Engineering an antibody Fv against a Streptomyces acyltransferase domain-containing protein

The target is an acyltransferase domain-containing protein from Streptomyces, possibly a single domain of it: MALAGRGGMVSVGLDAEGAAGLAGRWPGRVSVAAVNGPVSTVVSGDADALDELMAFAQESGVRVRRIEVDYA

The starting Fv, with VH and VL each numbered sequentially, is: VH: EVQLVESGGGLVQPGGSLRLSCAASGFTLGDYAMSWVRQAPGKGLEWVANINRDGSRTYYLDSLKGRFTISRDNAKNSLYLQMNSLRAEDTAVYYCARYIIEKKTGDPPWGQGTLVTVSS VL: DIQMTQSPSSLSASVGDRVTITCRASQGIGKALAWYQQKPGKAPKLLLYAASLLWSGVPSRFSGSGSGTDFTLTISSLQPEDFATYYCQQDDIKSSTFGQGTKVEIK

Predicted starting complex, target first:
């Protein structure tokens, strides 16, 4: 599988509005990818931008988790 | 009800020290990053310091590094600002604030402030 | 360090007027910008965060726009309680900078 892996996905403990606001700190590099629930939203983007987002969110009090993608 | 209440302000001579406290109620302080912001009389708002959730990272306005220390005691639901080597230009109302990353219902993100006056 | 410049420094307006206040960052900050209202003798009150997201209990006549370096706060129809000083804030956990403020006075 070719690495589109310059990108990735992160689950954030925010609603869609809050996740879009968070993602807006990395314009053009992170965007909302899926809304899984009222406080569960997935953002996608560049791996480096997502690393920055995760560090910022953890320091700021937002629950974040990198989504692992395994190909069988 | 969410509240932040600052205390510890007062009159102090130049070169002196004060310790400000901020008591949180109605929410768990340890879930949030926190800030101190000040406002000199008749002037605008000036950021002082931030601290992350567990206190392992602290950040300061460059001109205040070495004189001011932000800390927290999550077991006591409290935030602190230790101010040393105080100068007249440190005279201000000091506010504690919850660092905002998402909307929360109804509650103000800032306390009412505590006045620090540094004067001979 | 990021500089935040508000324009104008003050303005006079009448009840019912549309008021626009601008804030410019010295470098791109995405949407990491908040707007505050402050009345004399009171703590600042958060109006908007993430450039355009309304805080709880804030009237819908307040709106924000912008991303990158140029941001705008708009009050669509000024009310008597809106005469106050307004601040923008570049908002990052590692450092933060407020604009110098914009005083909105009654004409």
């Amino acid at each position: 599988m070719a690495l589109a892996g310059r990108g990735g996905m992160v689950s954030v403990g925010l609603d869609a509005e809050g996740a879009a606001g968070l993602a807006g700190r990395w314009p053009g590099r992170v965007s909302v990818a899926a809304v899984n629930g009222p406080v569960s939203t997935v953002v996608s983007g560049d791996a480096d931008a997502l690393d920055e987002l995760m560090a910022f969110a953890q320091e700021s009090g937002v629950r974040v988790r990198r989504i692992e993608v395994d190909y069988a | 009800e969410v509240q932040l209440v600052e205390s510890g302000g007062g009159l102090v001579q130049p070169g002196g020290s004060l310790r400000l406290s901020c008591a949180a109620s109605g929410f768990t302080l340890g879930d949030y990053a926190m800030s101190w912001v000040r406002q000199a009389p008749g002037k605008g708002l000036e950021w002082v310091a931030n601290i992350n959730r567990d206190g392992s990272r602290t950040y300061y306005l460059d001109s205040l590094k070495g004189r001011f220390t932000i800390s927290r005691d999550n077991a006591k639901n409290s935030l602190y600002l230790q101010m040393n080597s105080l100068r007249a230009e440190d005279t201000a109302v000091y506010y504690c604030a919850r660092y905002i990353i998402e909307k929360k219902t109804g509650d103000p993100p800032w306390g009412q402030g505590t006045l620090v006056t540094v004067s001979s | 360090d990021i500089q935040m410049t508000q324009s104008p420094s003050s303005l006079s307006a009448s009840v019912g007027d549309r008021v626009t206040i601008t804030c410019r960052a010295s470098q791109g900050i995405g949407k990491a910008l908040a707007w505050y209202q402050q009345k004399p003798g009171k703590a600042p009150k958060l109006l908007l965060y993430a450039a355009s997201l309304l805080w709880s209990g804030v009237p819908s006549r307040f709106s924000g726009s912008g991303s990158g370096t140029d941001f705008t706060l708009t009050i669509s129809s000024l009310q008597p309680e809106d005469f106050a000083t307004y601040y923008c804030q570049q908002d990052d956990i590692k450092s933060s900078t407020f604009g110098q403020g914009t005083k909105v006075e009654i004409k």

All structures and binding effects here are model predictions, and experiments might show otherwise.

The first design combines VH A33N+Y59L with VL Y49W+D92A. In the starting Fv, our initial reference, VH Tyr59 hydrogen-bonds to target Glu59. The other three residues only graze the target: VH Ala33 at Glu59 and Ser60, VL Tyr49 at Glu17, and VL Asp92 at Arg25 and Phe56. Predicted affinity is lower, and no reliable binding pose emerges. Leucine cannot supply the tyrosine's hydrogen bond, but the four effects cannot be separated.

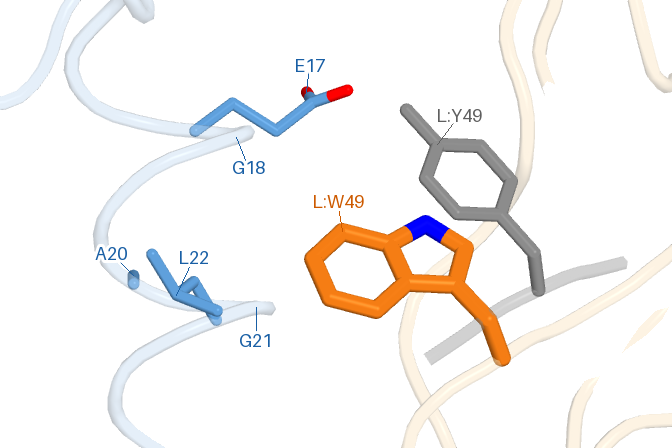
VL Y49W is overlaid on the reference pose near target Glu17, Gly18 and Gly21, with the old side chain gray, the new one orange and target residues blue. These views use one predicted model apiece and draw its polar contacts as dashes; some don't hold up in repeat predictions, and the text doesn't count them.

The next design makes only VH A33T, at the CDR-H1 alanine lying at the edge of target Glu59 and Ser60. The change is predicted to be harmful, and the pose is again uncertain. Threonine's hydroxyl, or its branch close to the backbone, may fit poorly here.

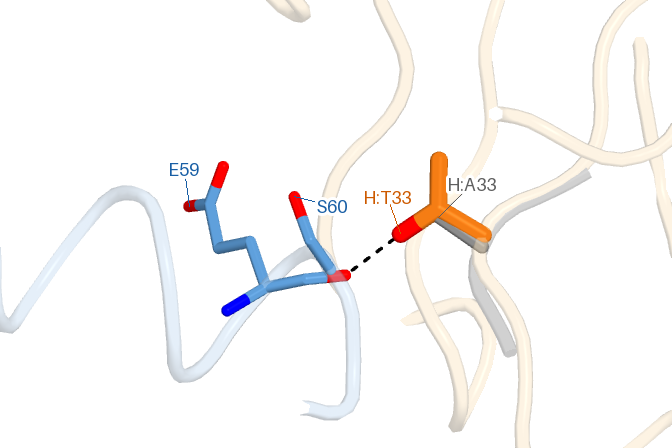
VH A33T is shown with target Glu59 and Ser60.

VL K31T alters CDR-L1, where the lysine rests against target Gly24 and the two backbones share a hydrogen bond. Predicted affinity rises, and this design becomes the reference. Thr31 keeps both contacts and adds a hydrogen bond to the backbone of target Gly21. Glycines leave a helix backbone accessible, which probably suits a short polar side chain.

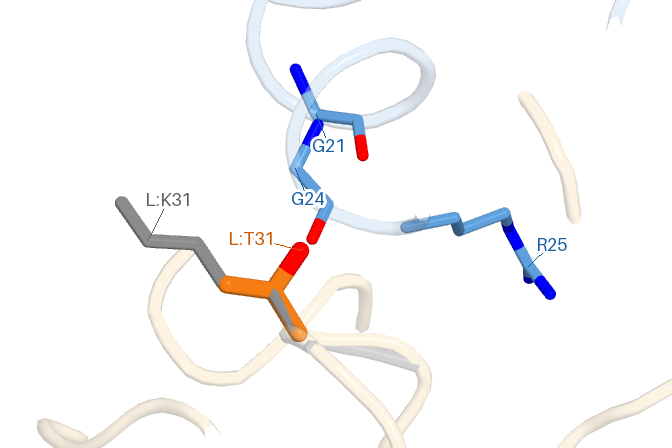
VL K31T is shown with target Gly21, Gly24 and Arg25.

In CDR-H2, VH N52L replaces an asparagine that lies against target Glu59. The predicted effect is negative. Leucine still touches the glutamate, but Glu59 loses its salt bridge with VH Arg57 and its hydrogen bond with VH Tyr59. In this pose, the asparagine seems to support a polar network that leucine disturbs.

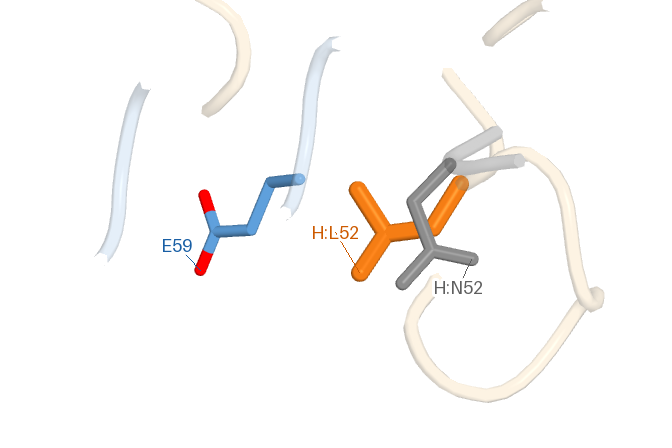
VH N52L is shown with target Glu59.

Another design joins VH R57M+Y59P to VL A32R+I93V. VH Arg57 and Tyr59 are the polar partners of target Glu59, while VL Ala32 contacts target Arg25 and VL Ile93 contacts target Phe56 and Glu59. Predicted affinity falls sharply, and the Fv cannot be placed with confidence. Removing both partners of the glutamate could contribute, as could setting one arginine beside another.

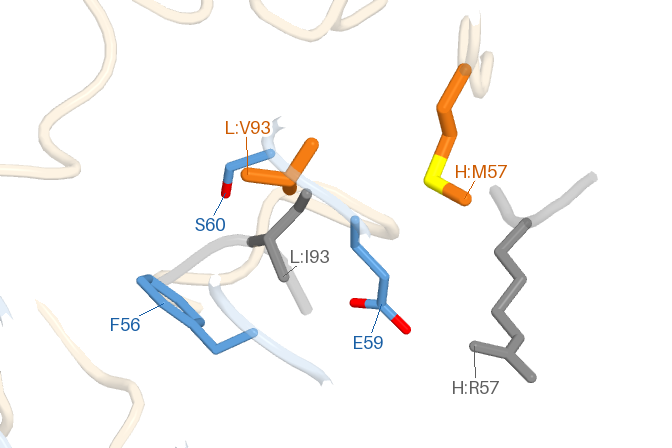
VL I93V and VH R57M are shown with target Phe56, Glu59 and Ser60.

VH Y99K exchanges a CDR-H3 tyrosine whose ring sits against target Phe56 and Ser60. Predicted affinity is lower. The lysine makes no lasting contact, and the pose shifts. A flexible, charged side chain is probably a poor substitute while this position faces the phenylalanine.

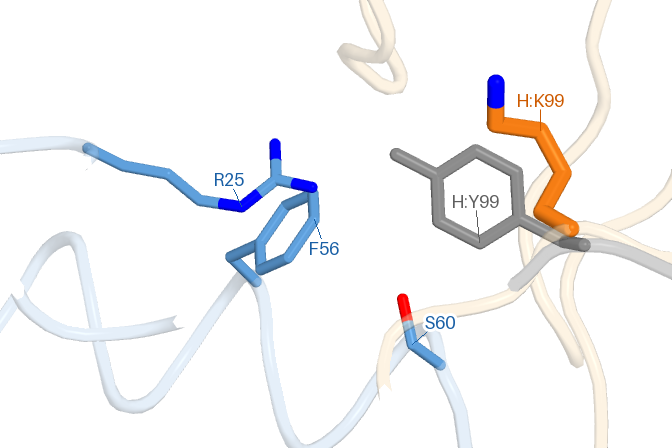
VH Y99K is shown with target Arg25, Phe56 and Ser60.

VH N52A+Y59S+Y99S is then paired with VL G30P. VH Asn52 and Tyr59 engage target Glu59, VH Tyr99 meets target Phe56 and Ser60, and VL Gly30 brushes target Gly24 and Pro27. The predicted effect is strongly negative, with no dependable pose. Three contacting side chains shrink while proline constrains a loop, so the cause cannot be narrowed to one change.

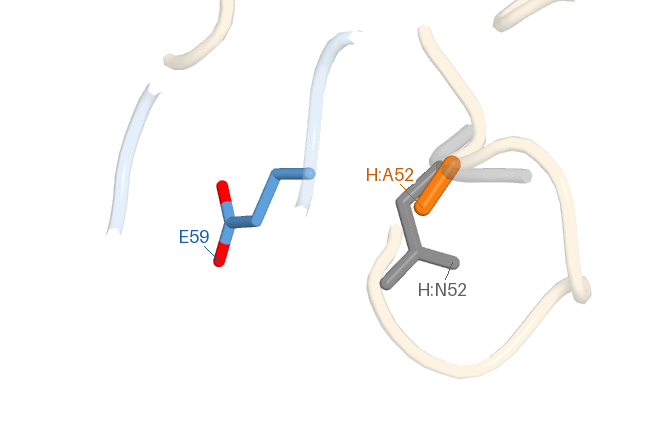
VH N52A is overlaid on the reference pose beside target Glu59.

VH A33L returns to the CDR-H1 alanine, which in the current reference contacts target Ser60. The change is predicted to be helpful and is carried forward. Leu33 reaches both Glu59 and Ser60, and VH Tyr99 gains a hydrogen bond to target Arg25. Leucine is nonpolar and branches farther from the backbone than threonine, so it may fill space that threonine cannot use.

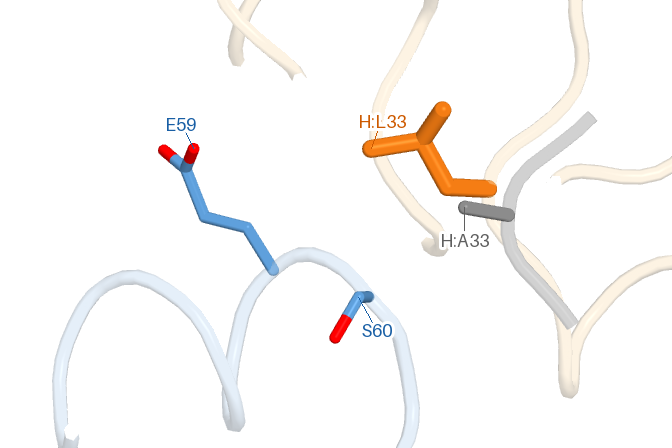
VH A33L is shown with target Glu59 and Ser60.

With VH Leu33 in place, VH N52L is tried again, the asparagine still lying against target Glu59. Predicted affinity falls. Leu52 keeps that contact, but the glutamate's bonds to VH Arg57 and Tyr59 disappear as before, and VH Leu33 leaves target Ser60. The polar network apparently still matters in this arrangement.

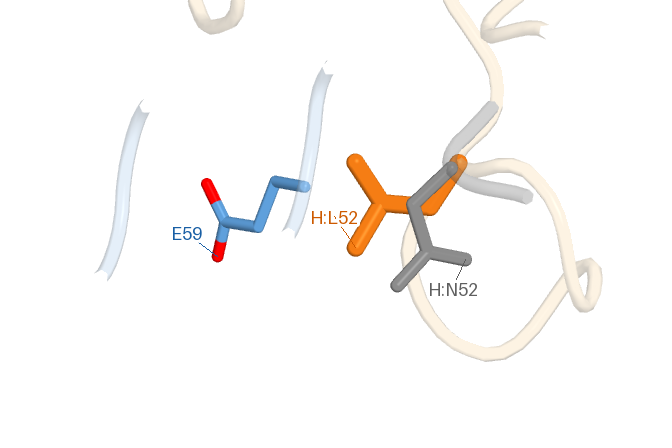
VH N52L, in the Leu33 background, is shown with target Glu59.

The following design combines VH N52D+Y99F with VL G30T+A32S. VH Asn52 touches target Glu59, and VH Tyr99 hydrogen-bonds to target Arg25 while contacting Phe56 and Ser60. VL Gly30 skims target Gly24 and Pro27, and VL Ala32 rests on Arg25. Predicted affinity is much lower, and the pose is unresolved. Aspartate may repel Glu59, and phenylalanine lacks the hydroxyl for bonding to Arg25, though neither change is tested alone.

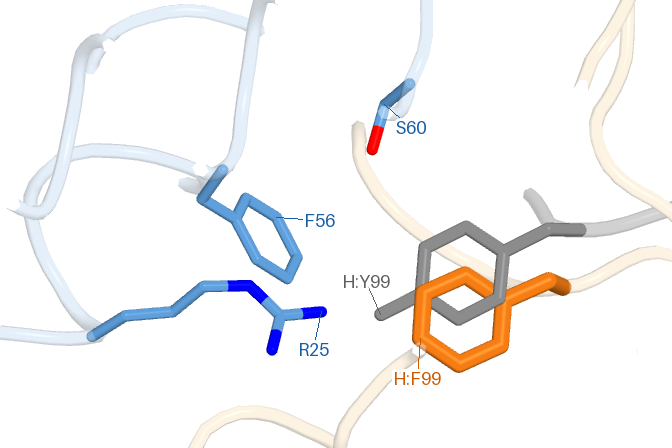
VH Y99F is shown with target Arg25, Phe56 and Ser60.

VH Y59R puts a positive charge where the CDR-H2 tyrosine hydrogen-bonds to target Glu59. This is predicted to be harmful. The arginine does form a salt bridge with Glu59, and VH Arg53 also comes to touch that residue, but VH Leu33 loses target Ser60. With VH Arg57 already serving the glutamate, another positive charge may add too little to offset the rearrangement.

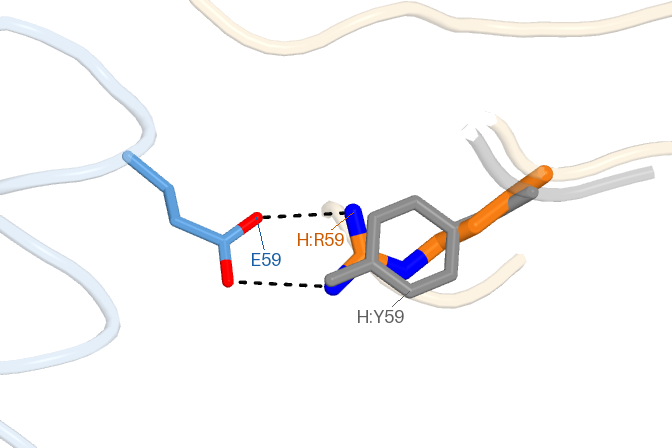
VH Y59R is shown with target Glu59.

In CDR-L2, VL L53T shortens a leucine that leans on target Glu17. Predicted affinity drops steeply, and no trustworthy pose remains. Leucine probably covers the nonpolar stem of the glutamate in a way that threonine cannot, although one contact hardly explains so large an effect.

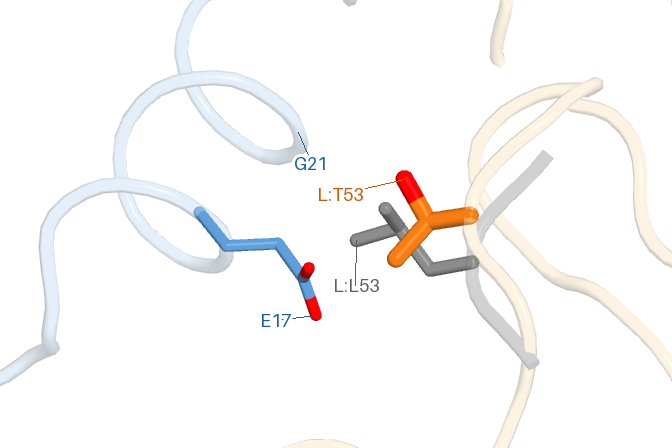
VL L53T is overlaid on the reference pose near target Glu17 and Gly21.

VH I101V trims one carbon from a CDR-H3 isoleucine that contacts target Phe56 and Val62. Predicted affinity is higher, making this the new reference. Valine touches the same two residues. It may fit the nonpolar patch more comfortably, but the contacts do not reveal why.

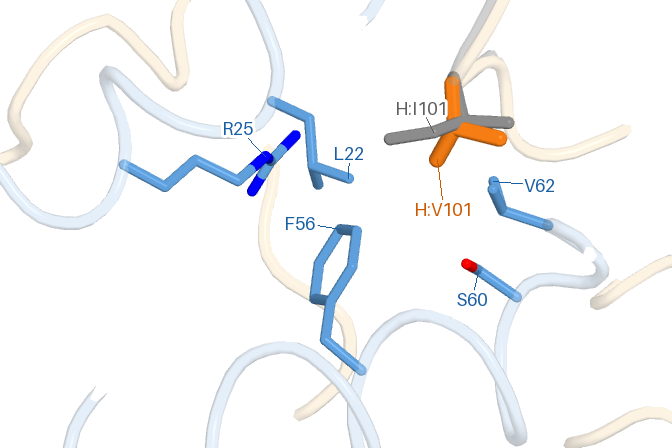
VH I101V is shown with target Leu22, Phe56 and Val62 among nearby residues.

Next door, VH I100L changes a residue with no persistent target contact. The predicted effect is negative. Leucine makes no steady contact either, yet VH Leu33 loses target Ser60, and VL Thr31 trades its hydrogen bond to the backbone of target Gly21 for one to Gly24. The effect is presumably indirect, perhaps through the shape of CDR-H3.

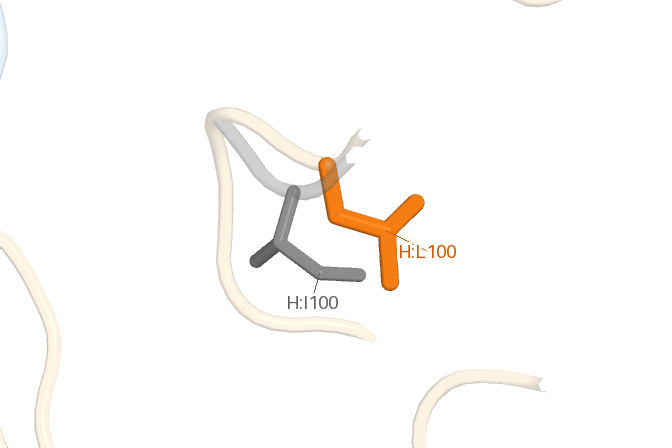
VH I100L is shown, with no target residue near enough to be drawn.

VH N52L+R53K+I100L+E102L alters CDR-H2 and CDR-H3 together. VH Asn52 touches target Glu59, and VH Arg53 hydrogen-bonds to the backbone of target Gln58 and contacts Gly61. VH Ile100 has no steady partner, and VH Glu102 lies against target Leu14. Predicted affinity rises, and all four changes enter the reference.

The pose shifts. VH Leu102 now nestles among target Leu14, Leu22, Phe56, Ala57, Ser60 and Val62, while VH Leu100 reaches Phe56. VH Lys53 keeps the bond to Gln58, lies along Gln58 and Glu59, and adds a backbone hydrogen bond to Glu59, which VH Leu52 still touches. VH Leu33 gives up Ser60 but bonds to Glu59 backbone to backbone, and VH Tyr32 settles against target Ser60 and Gly61. Glu59 loses its bonds to VH Arg57 and Tyr59.

Replacing a charge with leucine in a largely nonpolar patch is an attractive explanation, but no design isolates E102L or R53K. N52L and I100L are each predicted to be harmful alone, so their effects may depend on the pose.

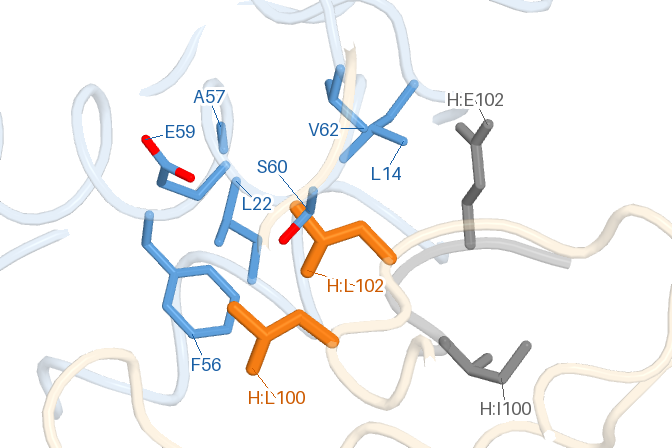
VH E102L and I100L are shown with target Leu14, Leu22, Phe56, Ala57, Glu59, Ser60 and Val62.

VL S96D introduces a negative charge at a CDR-L3 serine that has no stable contact with the target. Predicted affinity is lower. The aspartate also finds no partner there, and VL Thr31 loses a hydrogen bond that the reference makes to the backbone of target Arg25. The charge may disturb neighboring loops, but the link is unclear.

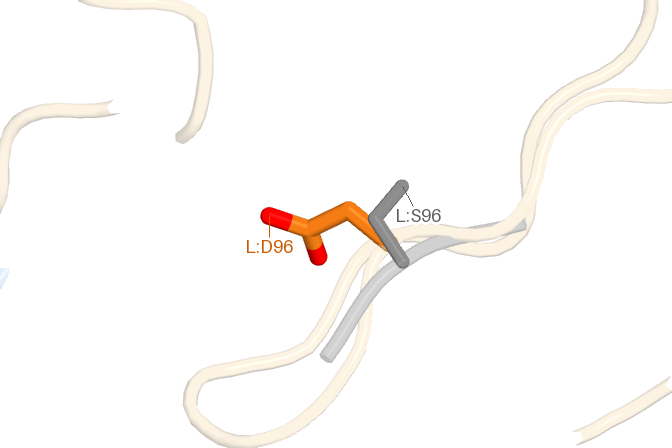
VL S96D is shown, with no target residue in drawing range.

VH Y99L revisits the CDR-H3 tyrosine, which has no steady target contact in the shifted pose. The change is predicted to be harmless but brings no gain, so the reference stands. Leu99 likewise stays clear of the target, although VH Leu102 loses its contact with target Leu14. The ring probably matters less now that it no longer meets Phe56.

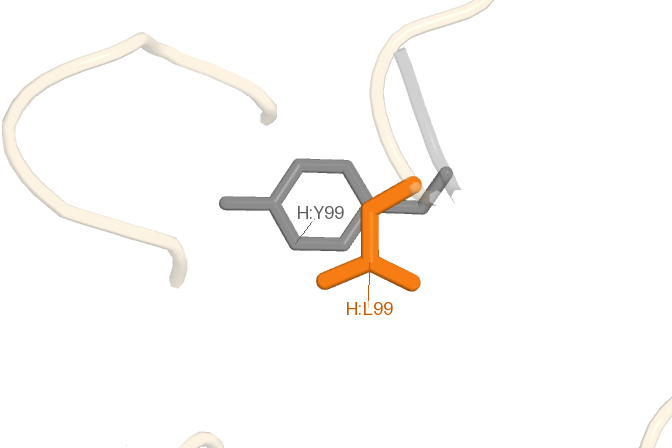
VH Y99L is shown, with no target residue close enough to appear.

The best design overall carries VH A33L+N52L+R53K+I100L+I101V+E102L and VL K31T. Its predicted affinity is far higher than that of the starting Fv, and its interface is modelled with confidence.

Its sequence is: VH: EVQLVESGGGLVQPGGSLRLSCAASGFTLGDYLMSWVRQAPGKGLEWVANILKDGSRTYYLDSLKGRFTISRDNAKNSLYLQMNSLRAEDTAVYYCARYLVLKKTGDPPWGQGTLVTVSS VL: DIQMTQSPSSLSASVGDRVTITCRASQGIGTALAWYQQKPGKAPKLLLYAASLLWSGVPSRFSGSGSGTDFTLTISSLQPEDFATYYCQQDDIKSSTFGQGTKVEIK

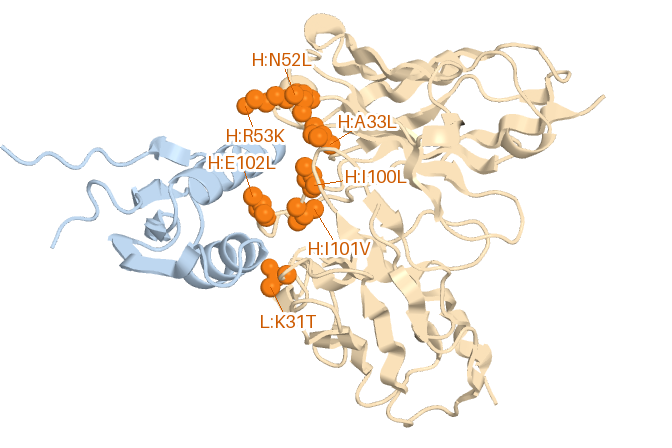
The whole final complex is shown with the target pale blue, the binder pale orange and side chains that differ from the start as orange spheres.

The predictions favor nonpolar coverage of the target patch formed by Leu14, Leu22, Phe56 and Val62. Leucine at VH 102 spans it, leucine at VH 100 and isoleucine at VL 93 meet Phe56, and valine is preferred to isoleucine at VH 101. From target Gln58 to Gly61, the favored arrangement uses close packing and backbone hydrogen bonds from VH Tyr32, Leu33, Leu52 and Lys53. Along the target's other helix, it uses a small polar threonine at VL 31 for the exposed backbone, aspartate at VL 91 for a salt bridge to Arg25, alanines at VL 32 and 50 against Arg25 and Gly21, and leucine at VL 53 against Glu17.

The predictions argue against threonine at VH 33 or VL 53, aspartate at VL 96, and arginine at VH 59 despite its salt bridge. They also disfavor replacing VH Tyr99 with lysine while it faces Phe56, or breaking the polar network around target Glu59 unless other contacts take its place.